The starting design was an antibody Fv directed at the molybdopterin synthase sulfur carrier subunit.

Target: MAVEILYFAWVRQKVGKGAERIALPPGATDIAGLMAHLAAQSPGHAEAFAHGKQIRAAVNQEFVAPGHPVKDGDEVAFFPPVTGG

Starting design: VH: QITLKESGPTLVKPTQTLTLTCSFSGFSLSTIGMRVGWIRQPPGKALEWLALINAKDRKYHTTSLKTRLTISKDTSKNQVVLTMTNMDPVDTATYYCARHVLTDSFLGAIFDIWGQGTTVTVSS VL: ELVLTQPPSVSAAPGQKVTISCSGSSSKTRSYAISWYQQLPGTAPKLLIYDNNERPSGIPDRFSGSKSGTSATLGITGLQTGDEADYYCGTGDYLSGETVFGGGTELTVL

A model of the two together, with the target as the first chain:
Amino acid sequence: MAVEILYFAWVRQKVGKGAERIALPPGATDIAGLMAHLAAQSPGHAEAFAHGKQIRAAVNQEFVAPGHPVKDGDEVAFFPPVTGG
Amino acid sequence: QITLKESGPTLVKPTQTLTLTCSFSGFSLSTIGMRVGWIRQPPGKALEWLALINAKDRKYHTTSLKTRLTISKDTSKNQVVLTMTNMDPVDTATYYCARHVLTDSFLGAIFDIWGQGTTVTVSS
Amino acid sequence: ELVLTQPPSVSAAPGQKVTISCSGSSSKTRSYAISWYQQLPGTAPKLLIYDNNERPSGIPDRFSGSKSGTSATLGITGLQTGDEADYYCGTGDYLSGETVFGGGTELTVL
Repeated sequence: MAVEILYFAWVRQKVGKGAERIALPPGATDIAGLMAHLAAQSPGHAEAFAHGKQIRAAVNQEFVAPGHPVKDGDEVAFFPPVTGG
Repeated sequence: QITLKESGPTLVKPTQTLTLTCSFSGFSLSTIGMRVGWIRQPPGKALEWLALINAKDRKYHTTSLKTRLTISKDTSKNQVVLTMTNMDPVDTATYYCARHVLTDSFLGAIFDIWGQGTTVTVSS
Repeated sequence: ELVLTQPPSVSAAPGQKVTISCSGSSSKTRSYAISWYQQLPGTAPKLLIYDNNERPSGIPDRFSGSKSGTSATLGITGLQTGDEADYYCGTGDYLSGETVFGGGTELTVL
């Protein structure tokens, strides 16, 4: 039960790393639950995910909403909103 | 320390299928965010991206050649394989494999380490 | 589809400064980070600049990058004859996996 996490831009800067592999606890079944779990990992994680409404997620390179399920082996990316040109 | 090397035939006939192998060392495709891609360069012309494969076996191909390209990997051998069908003299080029890495930018991709390239001539 | 346009060639004397432009075909280019690659004659490309203005380890600071709007610029100061090469800008998209290169610029040191 592991997921691969990627962080971009200011999310990456606050977390202090660009990637990590994390064991998913039984209660973190969707993106919102994963974000709550990640927020508890360190002060940098807490600071990043305190801005949760300004963070977008992708699962396996598809944009998703916070209620989207997370499964073993998923690649999850967290990034700020991309402004259109 | 990190190296990639292309191998395969240097001469193919029109209509044949080209198979190229990228053998690499110093990194693994099982590492988060690691990808390997293929780029070609016809003599005297610009770089053209062809295909990319990631650790999760997701595959990306340039749109214009999508029906002719297949990319696959063997993580245990540290190899990535490109297959291109129905070769034509216009496909004569140097073919590179390169390591693709993610940077701080969500909309910015780089090939940070390249193989030396292998020249493939398509001729009768 | 995103197209990156570069001048076909530029030239300058040793010791001088040269700039090479890279212009995106759409307003989406404002959001993309531009990379630059150097290709010396007969060799594979080498990464020179990433994320618009970052240098990998080993790249001297006489190479610089900048970006404004939809246009990026590679600057080379203290030009040396060993800088004669083709220079490519590039970018990509994490979601789509697509990579785009510019058409390349041939630098001649006269």

None of these antibodies was made or assayed; their structures and binding effects are all predictions. Numbering is sequential along each chain, and antibody residues are marked heavy or light.

The Fv sat against the target's strands and neighbouring loops. Heavy I32, L102 and F106 and light Y94 covered a largely hydrophobic surface that included target L6, F8 and F79, while light L95 lay against target Q61 and F63. Polar contacts included a salt bridge from heavy K56 to target E4 and hydrogen bonds from both chains to target Q61.

## Design 1: heavy F106I

Introducing heavy F106I gave much tighter predicted binding. The phenylalanine, in CDR-H3, had touched target F8, F79 and V82, whereas isoleucine kept only the two aromatic partners. A smaller, branched side chain probably fitted against those rings more comfortably. This design became the parent sequence.

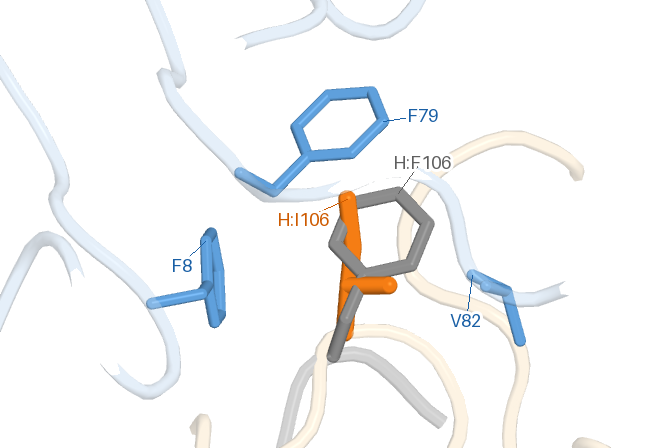
Heavy F106I beside target F8, F79 and V82, with the old side chain gray, the new one orange and target residues blue. Only one of the repeated predictions is pictured each time, with dashes for its possible hydrogen bonds; the description keeps to bonds found in a majority of the models.

## Design 2: light Y94V

With light Y94V, the target was predicted to be held far more weakly. This CDR-L3 tyrosine had rested on target L6, F8, Q61, E75 and A77, hydrogen bonding to E75 and, through its backbone, to Q61. The variant could not be placed reliably, plausibly because valine lacks both the reach and the hydroxyl.

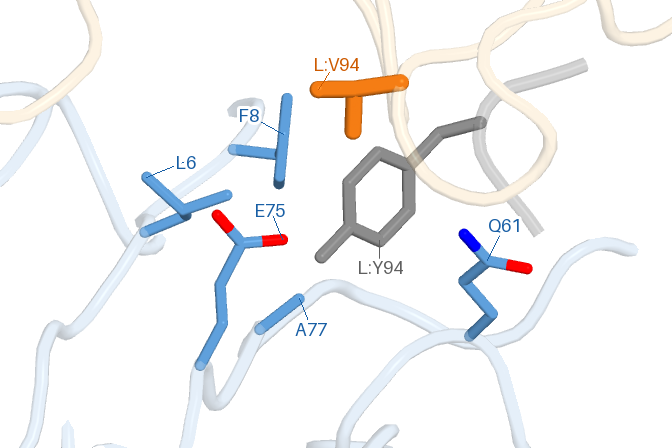
Light Y94V with target L6, F8, Q61, E75 and A77.

## Design 3: heavy I32M

Following heavy I32M, the modelled complex was less stable. In CDR-H1, methionine kept isoleucine's contacts with target E4, A19 and E20 but lost L6 and R21. A flexible, unbranched chain may have covered these strands less well.

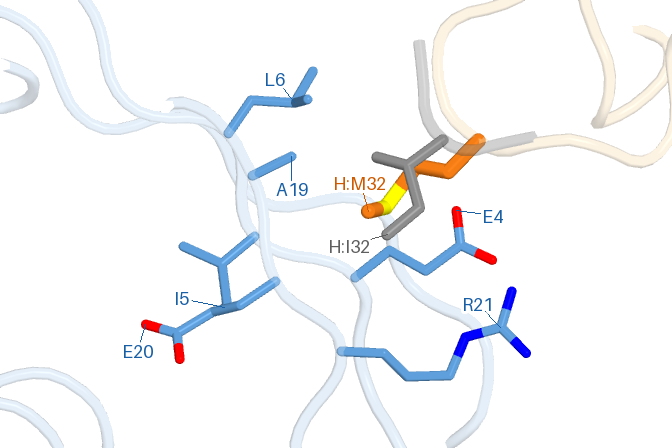
Heavy I32M with target E4, I5, L6, A19, E20 and R21.

## Design 4: heavy L102T

Predicted binding went up with heavy L102T. The shorter CDR-H3 residue kept target F8 but gave up L6. Elsewhere, light S31 gained a hydrogen bond to the target G84 backbone and light L95 reached target F79, while heavy R35 and light Y94 lost hydrogen bonds to target Q61. The benefit may have come from this wider resettling. The design became the parent sequence.

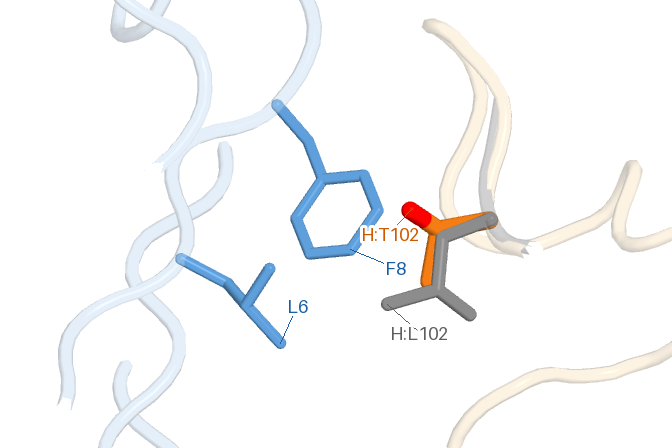
Heavy L102T with target L6 and F8.

## Design 5: heavy I110V

Heavy I110V appeared to impair computed binding. Neither residue made lasting contact with the target, so the effect was presumably indirect, perhaps through support of CDR-H3. Heavy I32 also shifted, trading target A19 and E20 for I5 and E75.

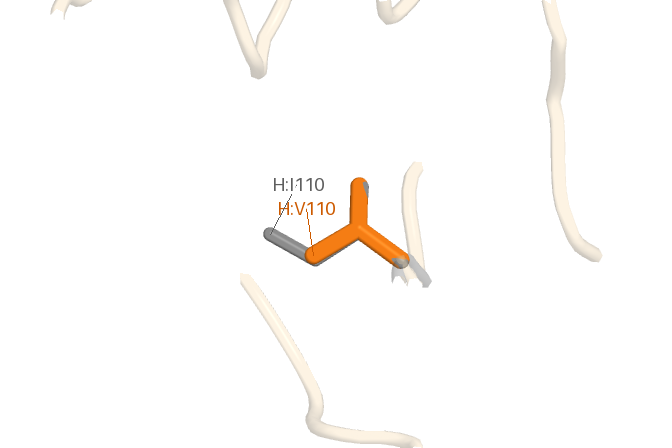
Heavy I110V, with no target residue near enough to draw.

## Design 6: heavy R35G

Heavy R35G left the parent sequence as the better predicted binder. The CDR-H1 arginine had only grazed target Q61, and glycine made no steady contact. The small gains and losses elsewhere did not clearly explain the decline.

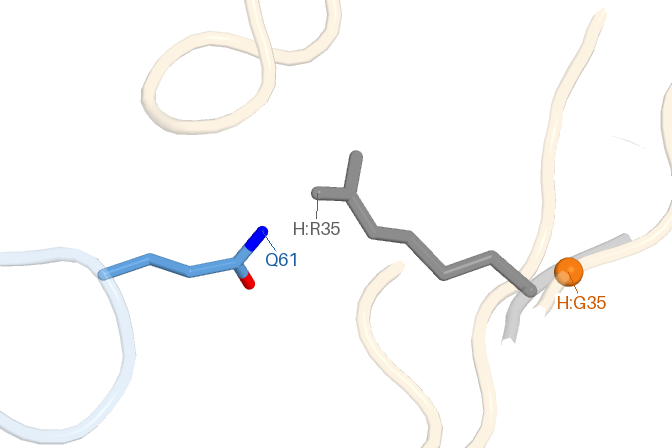
Heavy R35G with target Q61.

## Design 7: heavy S30N

Introducing heavy S30N left predicted binding about steady. Serine, in CDR-H1, had brushed target E4 and R21, and asparagine hydrogen bonded to R21 through its own backbone. A bond at the rim often merely replaces one to water, which may be why it added little. The substitution was not retained.

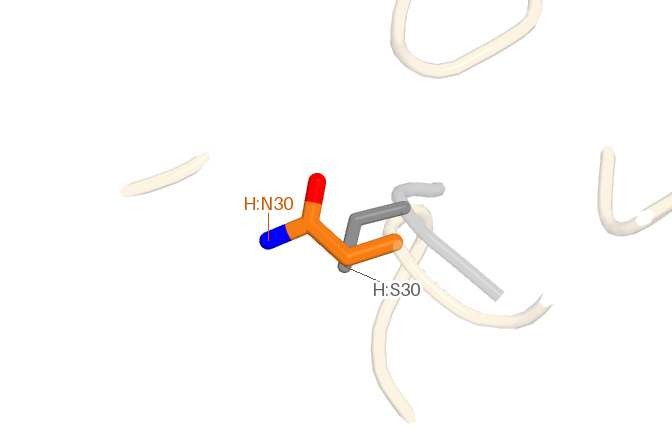
Heavy S30N, with no target residue near enough to draw.

## Design 8: heavy G33Y + T102I + light K28H + Y94Q

With heavy G33Y + T102I + light K28H + Y94Q, the expected hold on the target was far weaker, and no dependable pose emerged. Heavy G33 and light K28 had made only marginal contacts, and heavy T102 had touched target F8. Removing light Y94 from target L6, F8 and E75 was a likely contributor, though the four effects could not be separated.

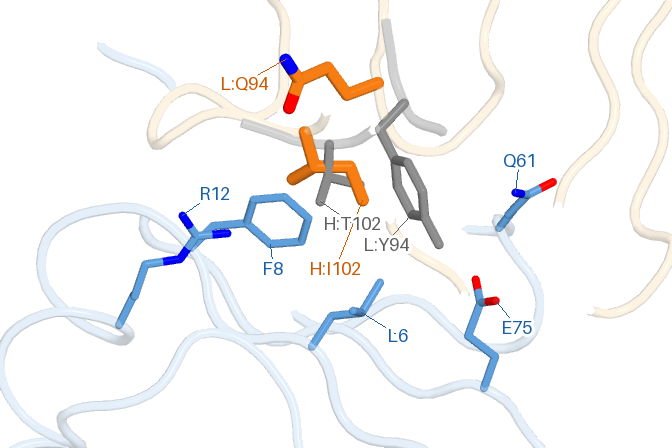
Light Y94Q + heavy T102I with target L6, F8, R12, Q61 and E75.

## Design 9: heavy R35G + T102L + L107Y + light T99S

Following heavy R35G + T102L + L107Y + light T99S, the modelled complex was more stable. Restored heavy L102 touched target L6 as well as F8, and heavy Y107 lay on target V82 as leucine had. Heavy G35 and light S99 had no steady target partners. Heavy N54 and the light Y94 backbone gained hydrogen bonds to target Q61, and heavy K56 reached target E75, while the light-chain contacts gained in design 4 disappeared.

No single substitution could be credited. Heavy R35G had been unfavorable alone and heavy T102L undid an earlier gain, so either context mattered or the other two outweighed them. All four passed into the parent sequence.

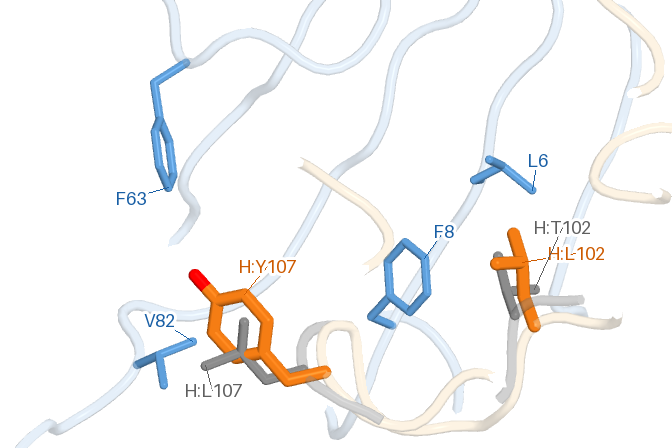
Heavy T102L + L107Y with target L6, F8, F63 and V82.

## Design 10: heavy N54S

Predicted binding stayed roughly level with heavy N54S. This CDR-H2 position lost its hydrogen bond to target Q61, while light R30 and S31 gained contacts with target G84 and V82, respectively. The bond was perhaps dispensable, or its loss was offset. The parent sequence kept asparagine.

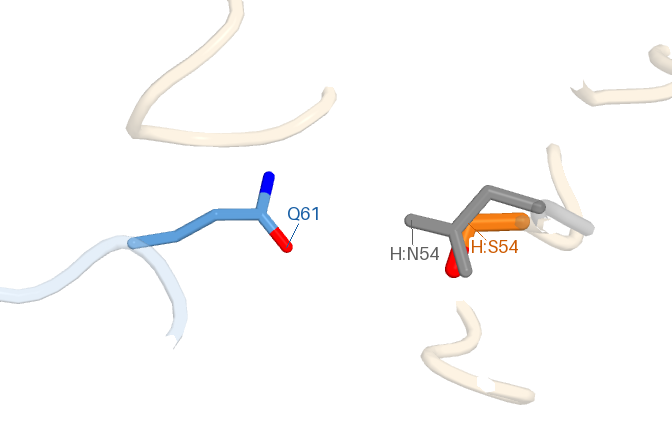
Heavy N54S with target Q61.

## Design 11: heavy K56S

Heavy K56S appeared to weaken computed binding. From CDR-H2, lysine had formed a salt bridge with target E4, bonded to the G73 backbone and lain against E75. Serine offered only a hydrogen bond to E75, and heavy I32 slipped off target A19, E20 and R21. This acidic patch seemed to suit a long, positive side chain.

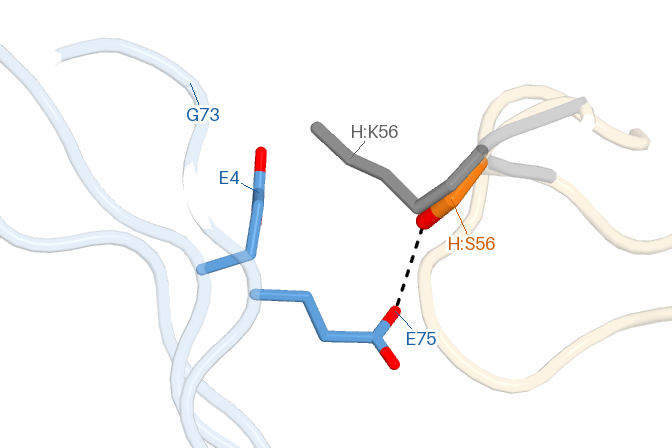
Heavy K56S with target E4, G73 and E75.

## Design 12: light L95S

Light L95S left the parent sequence as much the better predicted binder. Serine, in CDR-L3, still touched target F63 and bonded to the Q61 backbone, but leucine's packing against Q61 and its own backbone bond were gone. Heavy I32 again left target A19, E20 and R21. Nonpolar bulk here probably helped seat the Fv.

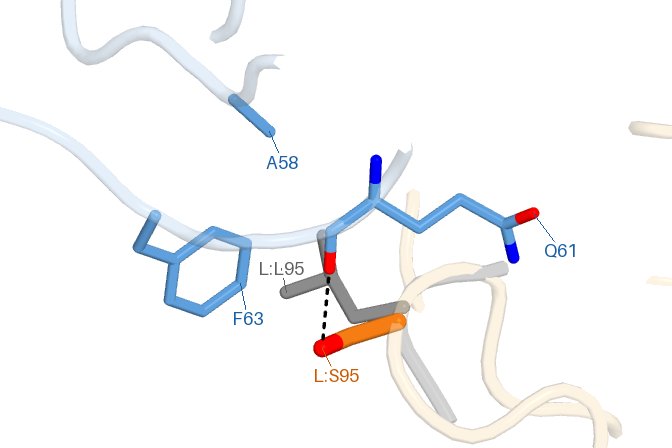
Light L95S with target A58, Q61 and F63.

## Design 13: heavy K56T + Y107W + light Y94N + L95V

Introducing heavy K56T + Y107W + light Y94N + L95V gave far looser predicted binding, with no trustworthy placement. The substitutions removed the charge facing target E4, enlarged the ring beside V82 and shortened both CDR-L3 residues around Q61. Three of these positions had been sensitive individually, so several losses may have combined.

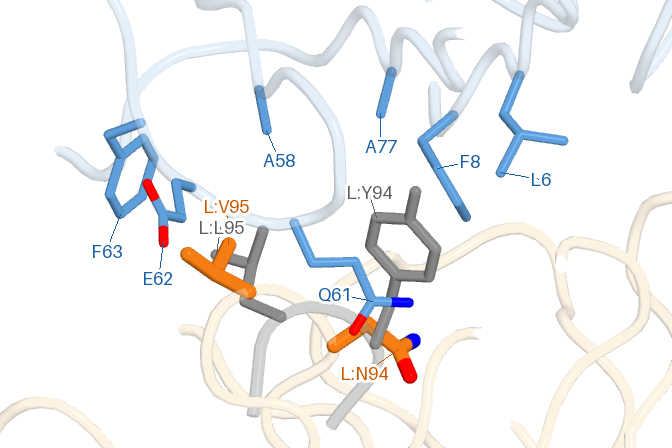
Light Y94N + L95V with target L6, F8, A58, Q61, E62, F63 and A77.

## Design 14: heavy I106F + light R30D + S31G + Y94L

With heavy I106F + light R30D + S31G + Y94L, the target was expected to be held much more weakly, and the pose was uncertain. Light R30 had lacked a steady partner, and light S31 had bonded to the target T83 backbone. Reversing design 1 and losing light Y94's ring and bond to target E75 were the likelier causes, although neither was isolated here.

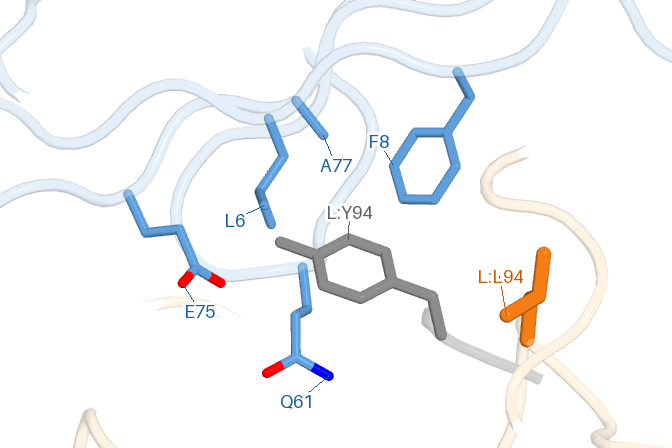
Light Y94L, laid onto the parent sequence's pose, with target L6, F8, Q61, E75 and A77.

## Design 15: light Y94R

Following light Y94R, the complex was predicted to be far less stable and had no reliable geometry. Arginine could in principle pair with target E75, but its charge probably suited the tyrosine's nonpolar neighbours, target L6, F8 and A77, poorly.

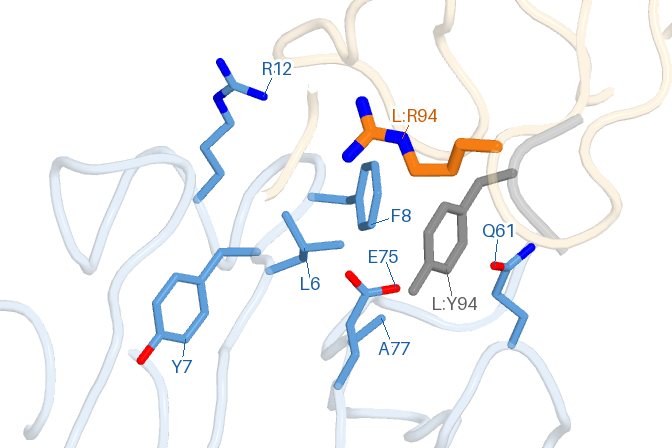
Light Y94R, laid onto the parent sequence's pose, with target L6, Y7, F8, R12, Q61, E75 and A77.

## Design 16: light S31Y

Predicted binding stayed about the same with light S31Y. This CDR-L1 position exchanged a hydrogen bond to the target T83 backbone for packing against V82 and T83, apparently an even trade. The parent sequence kept serine.

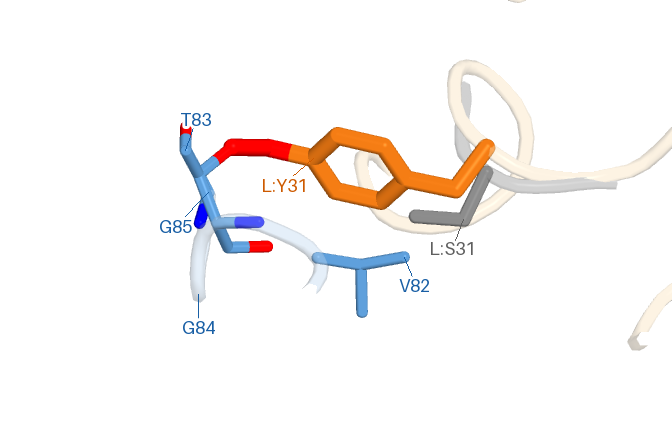
Light S31Y with target V82, T83, G84 and G85.

## What the predictions favored

Design 9 ranked highest, with far better predicted binding than the start, from which it differed by heavy R35G + F106I + L107Y + light T99S.

Its sequence: VH: QITLKESGPTLVKPTQTLTLTCSFSGFSLSTIGMGVGWIRQPPGKALEWLALINAKDRKYHTTSLKTRLTISKDTSKNQVVLTMTNMDPVDTATYYCARHVLTDSIYGAIFDIWGQGTTVTVSS VL: ELVLTQPPSVSAAPGQKVTISCSGSSSKTRSYAISWYQQLPGTAPKLLIYDNNERPSGIPDRFSGSKSGTSATLGITGLQTGDEADYYCGTGDYLSGESVFGGGTELTVL

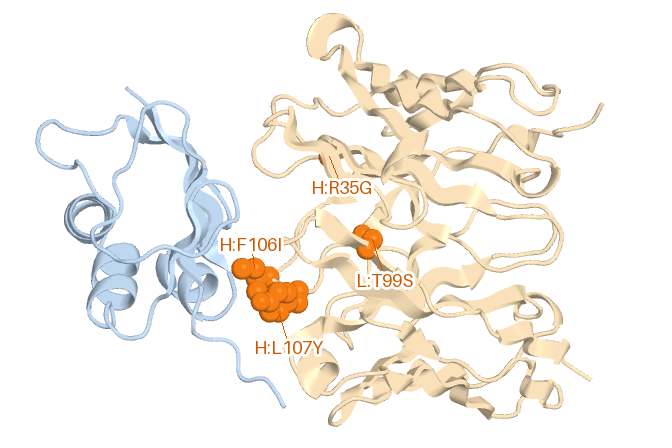
The whole final complex, with the target pale blue, the antibody pale orange and side chains differing from the start as orange spheres.

The predictions favored well-fitted cover of the target's hydrophobic surface: tyrosine at light 94, spanning target L6, F8 and A77 while bonding to E75; leucine at light 95, against target Q61 and F63; and isoleucine over phenylalanine at heavy 106, against target F8 and F79. Alongside these, they preferred branched isoleucine at heavy 32 and positive lysine at heavy 56, facing target E4. Heavy 102 could meet target F8 with threonine or leucine, though threonine did better in the direct comparison.

Heavy 30, heavy 54 and light 31 each tolerated the single substitution tried. The changes to avoid were replacing light Y94, making light 95 small and polar, removing the charge at heavy 56, and trimming heavy I110, which mattered to predicted binding even without steady contact with the target.